The target is the four helix bundle protein from Flavobacteriales bacterium.

Target sequence: MADERKYDLDDRCVEFGAAIVTFTNQMPKSIAGLHLAKQLLRSGTAAALHYGEVQGAESTADFIHKMRLALKELRESRNNMRVQARAKLMDLSEEKNAWLLKESSELIAIFSTSIKTAERNRKDGRSKL

Starting minibinder sequence: MKESELLKKIIKFLKKHFPGLSESDIKDIVEGTLDDDDSVEIVVEVADDEEDAEEFKEAIKELRKQ

Predicted structure:
């Protein structure tokens, strides 16, 4: 009997949000650093909050809406981190930082395709909930 | 190229660029990208590798013909 559980999407979003908190706490307090940190902290933690509500979705339409909110935040987070990397505020040679960027990419791929599948299934009367 | 070889290329791309994906995630992404161009563009965007992206898009396009 396999008792090992893979990370579900909820746990991944929470871990991502927690890692964003840790990263933003270490950022410089310059004008650019404070601006990008505030934005990243909001977007990176909000994905977990929106996905937490997906688990209680009452319909396929509600599921899709909440998934879209989470996806929007993940895309904002990824682009914020890309800006920070180019501005040398985030060092991608550090394993923890590379993981953040890569995790955002993986979550975006999962959320975007799941939304499209749910949209197609709703039209066909099938649901992936 | 045979259908199984095209699918293998697609899965290889996903595993290379998204090593944290479960087998279930990979299956869902393959299905989504076969049916939706927006999904293809999002996946190649976040993979951020132009050469691999062109191979991925070509494999998707060919698999759709089958």
């Amino acid at each position: 009997m396999a008792d090992e559980r893979k990370y579900d999407l909820d746990d991944r979003c929470v871990e991502f949000g927690a890692a964003i908190v840790t990263f933003t706490n270490q950022m410089p307090k310059s004008i650019a650093g404070l601006h990008l940190a505030k934005q990243l902290l909001r977007s990176g933690t909000a994905a977990a909050l929106h996905y937490g509500e997906v688990q209680g979705a009452e319909s396929t339409a509600d599921f899709i809406h909440k998934m879209r909110l989470a996806l929007k935040e993940l895309r904002e987070s990824r682009n914020n981190m890309r800006v920070q990397a180019r501005a040398k505020l985030m060092d991608l040679s550090e394993e923890k930082n590379a993981w953040l960027l890569k995790e955002s990419s993986e979550l975006i791929a999962i959320f975007s395709t799941s939304i499209k599948t749910a949209e197609r299934n709703r039209k066909d009367g099938r649901s992936k909930l | 190229m045979k259908e199984s070889e095209l699918l293998k290329k697609i899965i290889k791309f996903l595993k290379k660029h998204f090593p944290g994906l479960s087998e279930s995630d990979i299956k869902d992404i393959v299905e989504g990208t076969l049916d939706d161009d927006d999904s293809v563009e999002i996946v190649v965007e976040v993979a951020d590798d132009e050469e691999d992206a062109e191979e991925f898009k070509e494999a998707i396009k060919e698999l759709r013909k089958q």

All structures and outcomes here are computed predictions, not laboratory measurements.

## Variant 1: F18Y, V46N

Once F18Y and V46N are made, the binder is predicted to grip the target far more loosely than its parent, the starting design. In the parent, loop residue Phe18 rests against target Ser105 and Glu106, while Val46 in helix 3 meets target Arg78, Ser105 and Ile108. Both substitutions add polarity where nonpolar side chains pack, a plausible cost, but the variant has no reliable pose to confirm this.

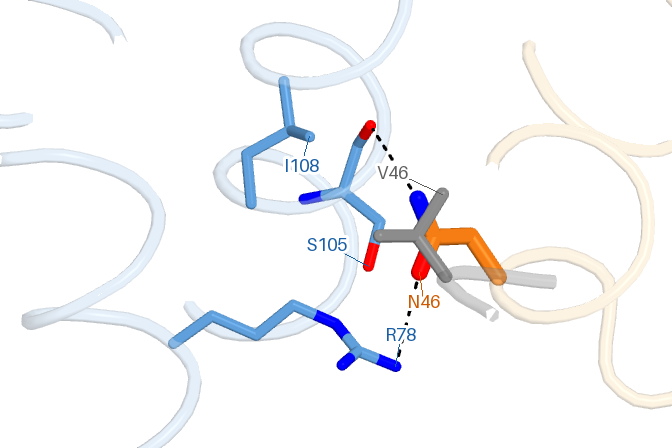
V46N, with the old side chain in gray, the new one in orange, and target Arg78, Ser105 and Ile108 in blue. Here and below, any dashes link polar atoms that lie close in one sampled model; the description keeps to bonds found in a majority of the models.

## Variant 2: F18H, D35E

In simulations of the complex, the F18H/D35E variant is predicted to bind far less favorably than the parent. Histidine offers target Ser105 and Glu106 a smaller, more polar ring. In binder helix 2, glutamate keeps the charge of Asp35 but lengthens a side chain already salt-bridged to target Arg120. The new contacts are uncertain, and either substitution could be responsible.

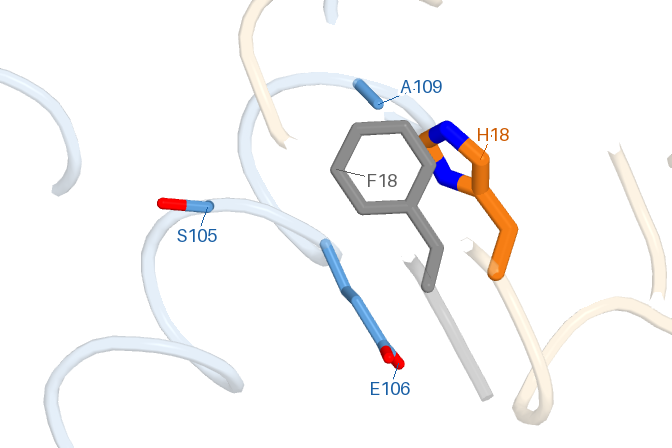
F18H beside target Ser105, Glu106 and Ala109.

## Variant 3: S22D, I42E

With S22D and I42E, predicted binding weakens. Binder loop residue Ser22 has no stable target contact, whereas Ile42 in helix 3 lies against target Ser112. This makes I42E the likelier cause, although the variant cannot be placed with confidence.

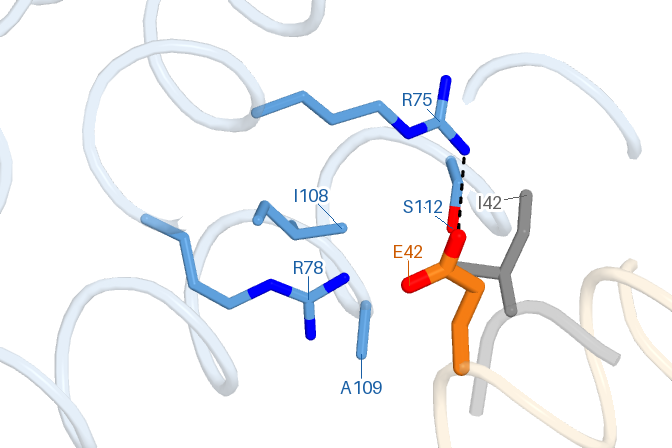
I42E near target Arg75, Ile108 and Ser112.

## Variant 4: F18M, V46T

Once F18M and V46T are made, the binder is expected to hold the target more loosely than the parent does. Methionine replaces the rigid ring beside target Ser105 and Glu106 with a flexible chain. Threonine keeps valine's branched shape but brings a hydroxyl to the contact with target Arg78, Ser105 and Ile108. No dependable pose shows which matters.

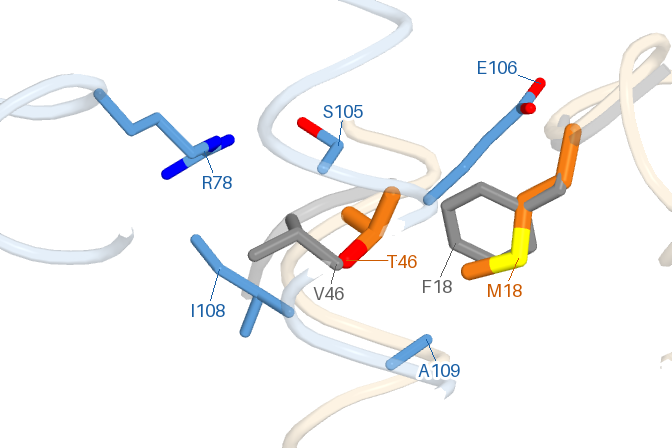
V46T and F18M with target Arg78, Ser105, Glu106 and Ile108.

## Variant 5: P19H, V46Y

In the modelled complex, the P19H/V46Y variant binds much less favorably than the parent. Binder Pro19 only grazes target Lys102 and Glu106, but may stiffen its loop. Tyrosine may be too bulky for valine's place against target Ser105. Both explanations are tentative because the binding mode is unresolved.

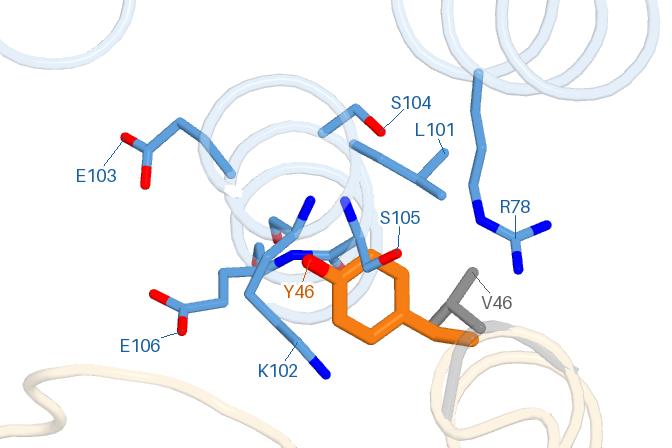
V46Y overlaid on the parent's pose, near target Arg78, Lys102 and Ser105.

## Variant 6: I42E, V46T

With I42E and V46T, computed binding weakens sharply. Binder helix 3 gives up two nonpolar side chains, which meet target Ser112 and the patch around Ser105, respectively. Losing both may leave it poorly anchored, consistent with the lack of a settled pose.

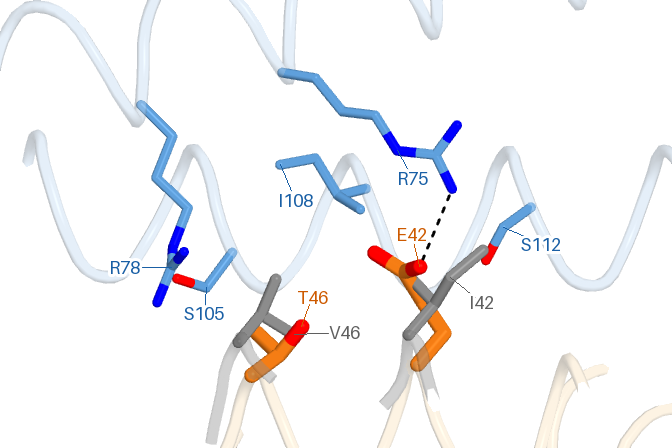
V46T and I42E with target Arg75, Arg78, Ser105 and Ser112.

## Variant 7: H17Y, L21F

Once H17Y and L21F are made, the predicted grip is far looser than the parent's. His17 in binder helix 1 has a backbone hydrogen bond with target Lys102, and loop residue Leu21 sits against target Ile110. Phenylalanine preserves leucine's hydrophobicity, so the difficulty may be the bulk of either new ring, though neither can be located reliably.

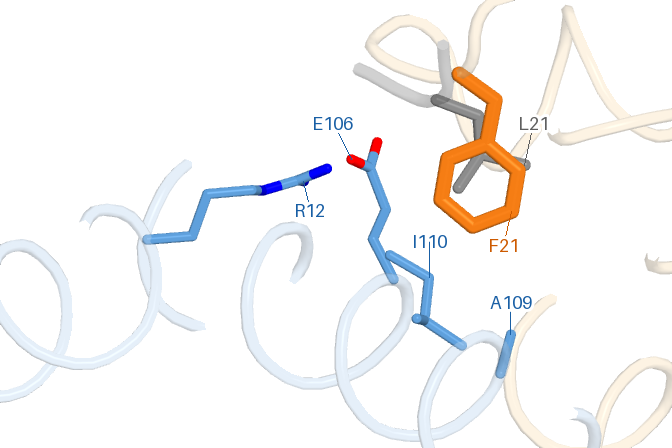
L21F overlaid on the parent's pose, near target Arg12, Glu106 and Ile110.

## Variant 8: D28N, V46T

In simulations, the D28N/V46T variant is predicted to bind far less favorably than the parent. Asp28 in binder helix 2, which only brushes target Thr113, loses its charge, and threonine again adds polarity near target Ser105. With no trustworthy pose, the contacts do not explain the size of the loss.

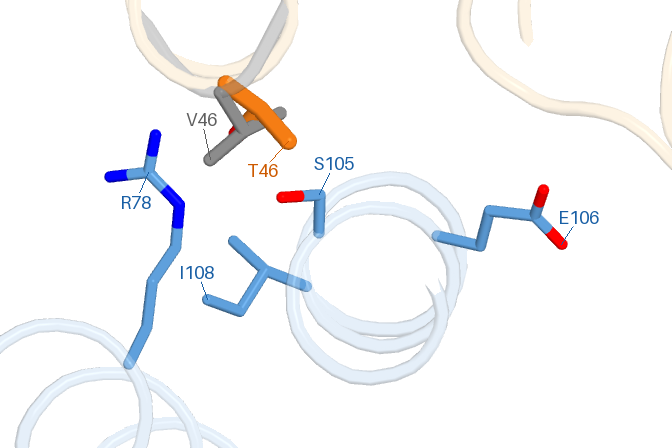
V46T overlaid on the parent's pose, beside target Arg78, Ser105 and Ile108.

## Variant 9: H17E, D48Y

With H17E and D48Y, modelled binding weakens greatly. The binder gains an acid near target Lys102 and loses one at Asp48, a loop residue in marginal contact with target Arg78. Moving charge along this basic surface may be unfavorable, but the resulting geometry is unclear.

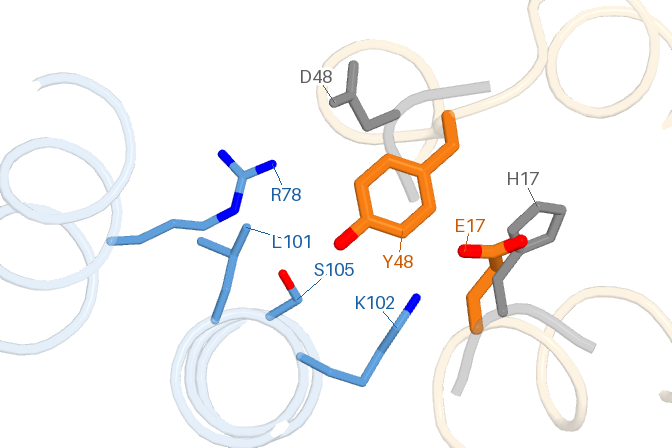
H17E and D48Y overlaid on the parent's pose, near target Arg78 and Lys102.

## Variant 10: F18H, I42Y

Once F18H and I42Y are made, the binder is predicted to grip much more loosely than the parent, still the starting design. Histidine again replaces the ring beside target Ser105 and Glu106, while tyrosine may crowd target Ser112. No clear pose emerges. Both variants containing F18H fare badly, although neither isolates it.

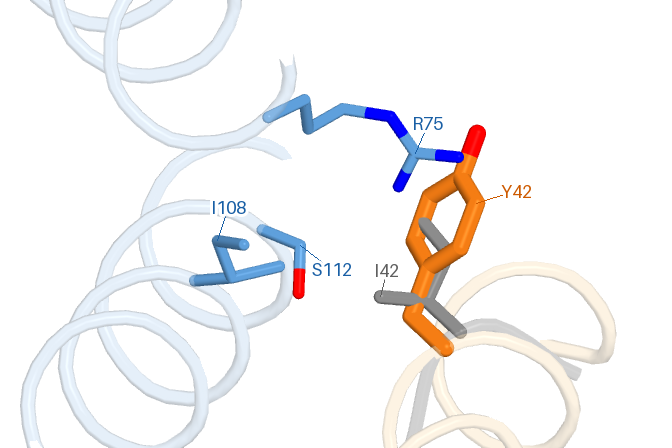
I42Y overlaid on the parent's pose, beside target Arg75, Ile108 and Ser112.

## Variant 11: G32A, D35Y

In simulations of the complex, the G32A/D35Y variant is predicted to bind far more favorably than the parent. Both positions lie in binder helix 2. Gly32 has no persistent target contact, whereas alanine's methyl group reaches target Thr113, and alanine also generally stabilizes helices. Tyr35 gives up the salt bridge to target Arg120 but still lies against that residue, whose flat guanidinium group and long chain suit an aromatic partner. Better packing and a steadier helix may both contribute. This variant becomes the parent.

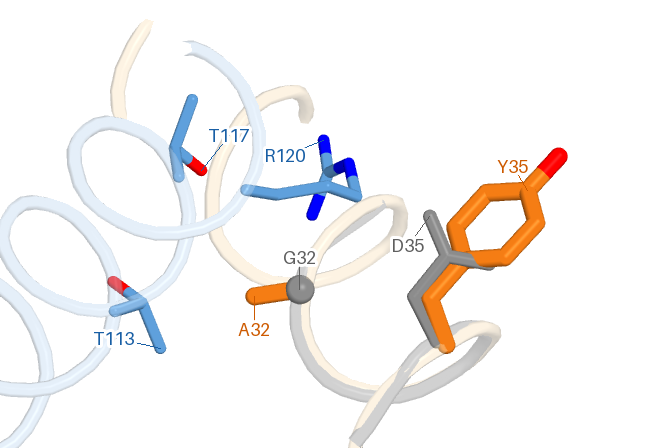
D35Y and G32A with target Thr113, Thr117 and Arg120.

## Variant 12: H17N, I42D

With H17N and I42D, predicted binding improves. Binder His17 only grazes target Lys102 in this parent, while Asn17 makes a backbone hydrogen bond with it. Where Ile42 simply rests on target Ser112, Asp42 hydrogen-bonds to that serine, forms a salt bridge with target Arg75 and packs against Ile108.

The pose also shifts. Binder Phe18 leaves target Ser105 for Ala109 and Ile110, binder Asp28 gains a hydrogen bond to target Ser114, and binder Gly20 loses its backbone bonds to target Arg12 and Glu106. The earlier losses with I42E suggest that charge alone is insufficient, although those variants also differ in parent and companion substitution. H17N and I42D are carried forward.

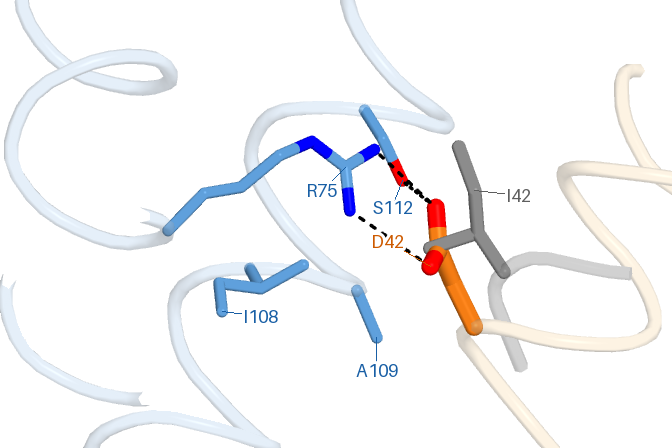
I42D among target Arg75, Ile108, Ala109 and Ser112.

## Variant 13: S39T, E45L

Once S39T and E45L are made in helix 3, the binder is expected to grip far more loosely than the parent does. Thr39, like serine, only skims target Ser112, Thr113 and Lys116. Leu45 exchanges glutamate's salt bridge and packing with target Arg78 for a backbone hydrogen bond. The pose moves, separating binder Phe18 from target Ile110 and binder Asp28 from target Ser114. The lost charge pair is the likelier cause, and the parent is retained.

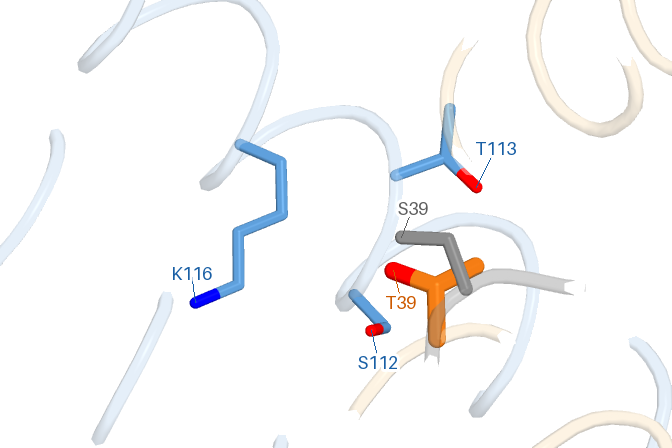
S39T near target Ser112, Thr113 and Lys116.

## Variant 14: F18M, V46T

In simulations, the F18M/V46T variant is predicted to bind more favorably than the current parent. Binder Met18 keeps phenylalanine's contacts with target Glu106, Ala109 and Ile110. Thr46 stays against target Ser105 and Glu106 but lacks the backbone hydrogen bond to Lys102 that valine makes in this parent. Binder Glu45 loses its packing against target Arg78 while keeping the salt bridge.

These contacts do not readily explain the gain, though a flexible methionine and a small polar threonine may suit the shifted pose. The same pair weakens predicted binding in variant 4, so its effect depends on the rest of the binder. Both substitutions are kept.

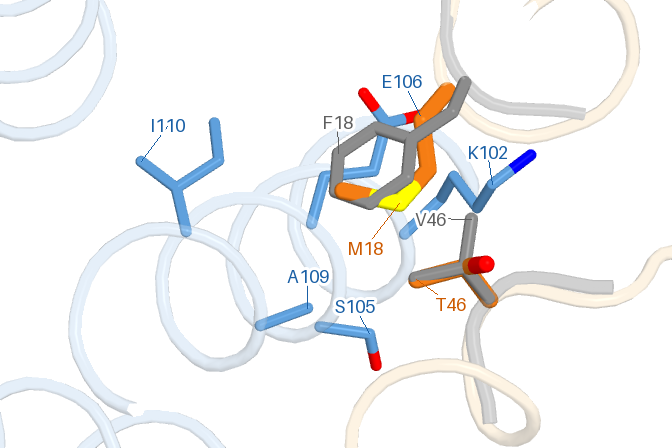
V46T and F18M with target Ser105, Glu106, Ala109 and Ile110.

## Variant 15: D36W, T46E

With D36W and T46E, computed binding weakens severely. Tryptophan removes the salt bridge between binder loop residue Asp36 and target Lys116. Glutamate puts a longer, negative side chain where Thr46 meets target Ser105 and Glu106, and may be repelled by the latter. The variant has no reliable pose and is not kept.

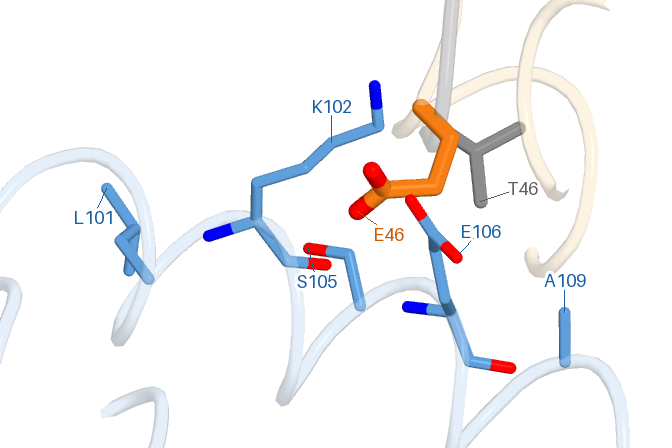
T46E overlaid on the parent's pose, near target Lys102, Ser105 and Glu106.

## Variant 16: G20D, D36F

Once G20D and D36F are made, the binder is predicted to grip about as tightly as the parent does. Loop residue Gly20 scarcely reaches target Arg12, whereas Asp20 makes a backbone hydrogen bond with it, packs against target Lys6 and Tyr7, and forms a salt bridge with Lys6. Phe36 loses the salt bridge to target Lys116 but lies against both Lys116 and Arg120.

Elsewhere, binder Glu31 and Asp38 gain salt bridges to target Arg120 and Lys116, respectively, and binder Asp25 meets target Ile110, while binder Ala32 loses its backbone bond to target Thr117. Gains and losses may cancel, and the parent is retained.

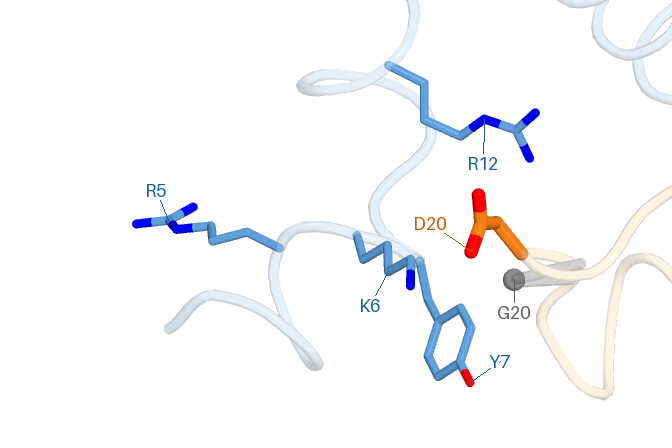
G20D with target Arg5, Lys6, Tyr7 and Arg12.

## Final design and target preferences

The best design is variant 14, which carries H17N, F18M, G32A, D35Y, I42D and V46T and is predicted to bind far better than the starting design.

Final sequence: MKESELLKKIIKFLKKNMPGLSESDIKDIVEATLYDDDSVEDVVETADDEEDAEEFKEAIKELRKQ

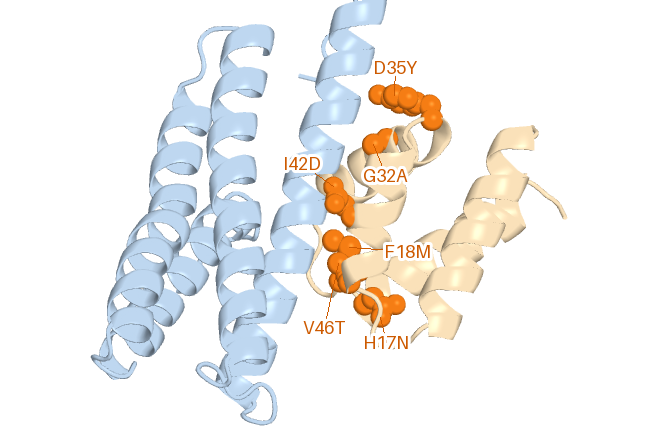
The final complex, with the target in pale blue, the binder in pale orange and side chains that differ from the start as orange spheres.

The predictions favor a binder that follows the target's helical surface from Lys102 to Arg120, combining nonpolar packing with well-placed acids. Binder Met18 and Leu21 cover the hydrophobic patch at target Ala109 and Ile110, and binder Ile29 and Ala32 cover target Thr113. The largest predicted gain comes from pairing a small helix-forming residue at position 32 with an aromatic at 35, against target Arg120.

Around this packing, binder Asp42, Glu45, Asp36, Asp48 and Asp28 pair with target Arg75, Arg78, Lys116, Lys102 and Lys128, respectively. The favored design has a short acid at 42, asparagine at 17 and a compact, uncharged residue at 46. Position 36 appears more permissive, accepting phenylalanine alongside G20D.

The predictions disfavor variants that remove the acid at binder position 28, 45 or 48, or that carry histidine at 18, phenylalanine at 21, glutamate or tyrosine at 42, or asparagine, tyrosine or glutamate at 46. Each caution rests on paired substitutions and may depend on context, just as Met18 and Thr46 are favored together only after the surrounding interface has changed.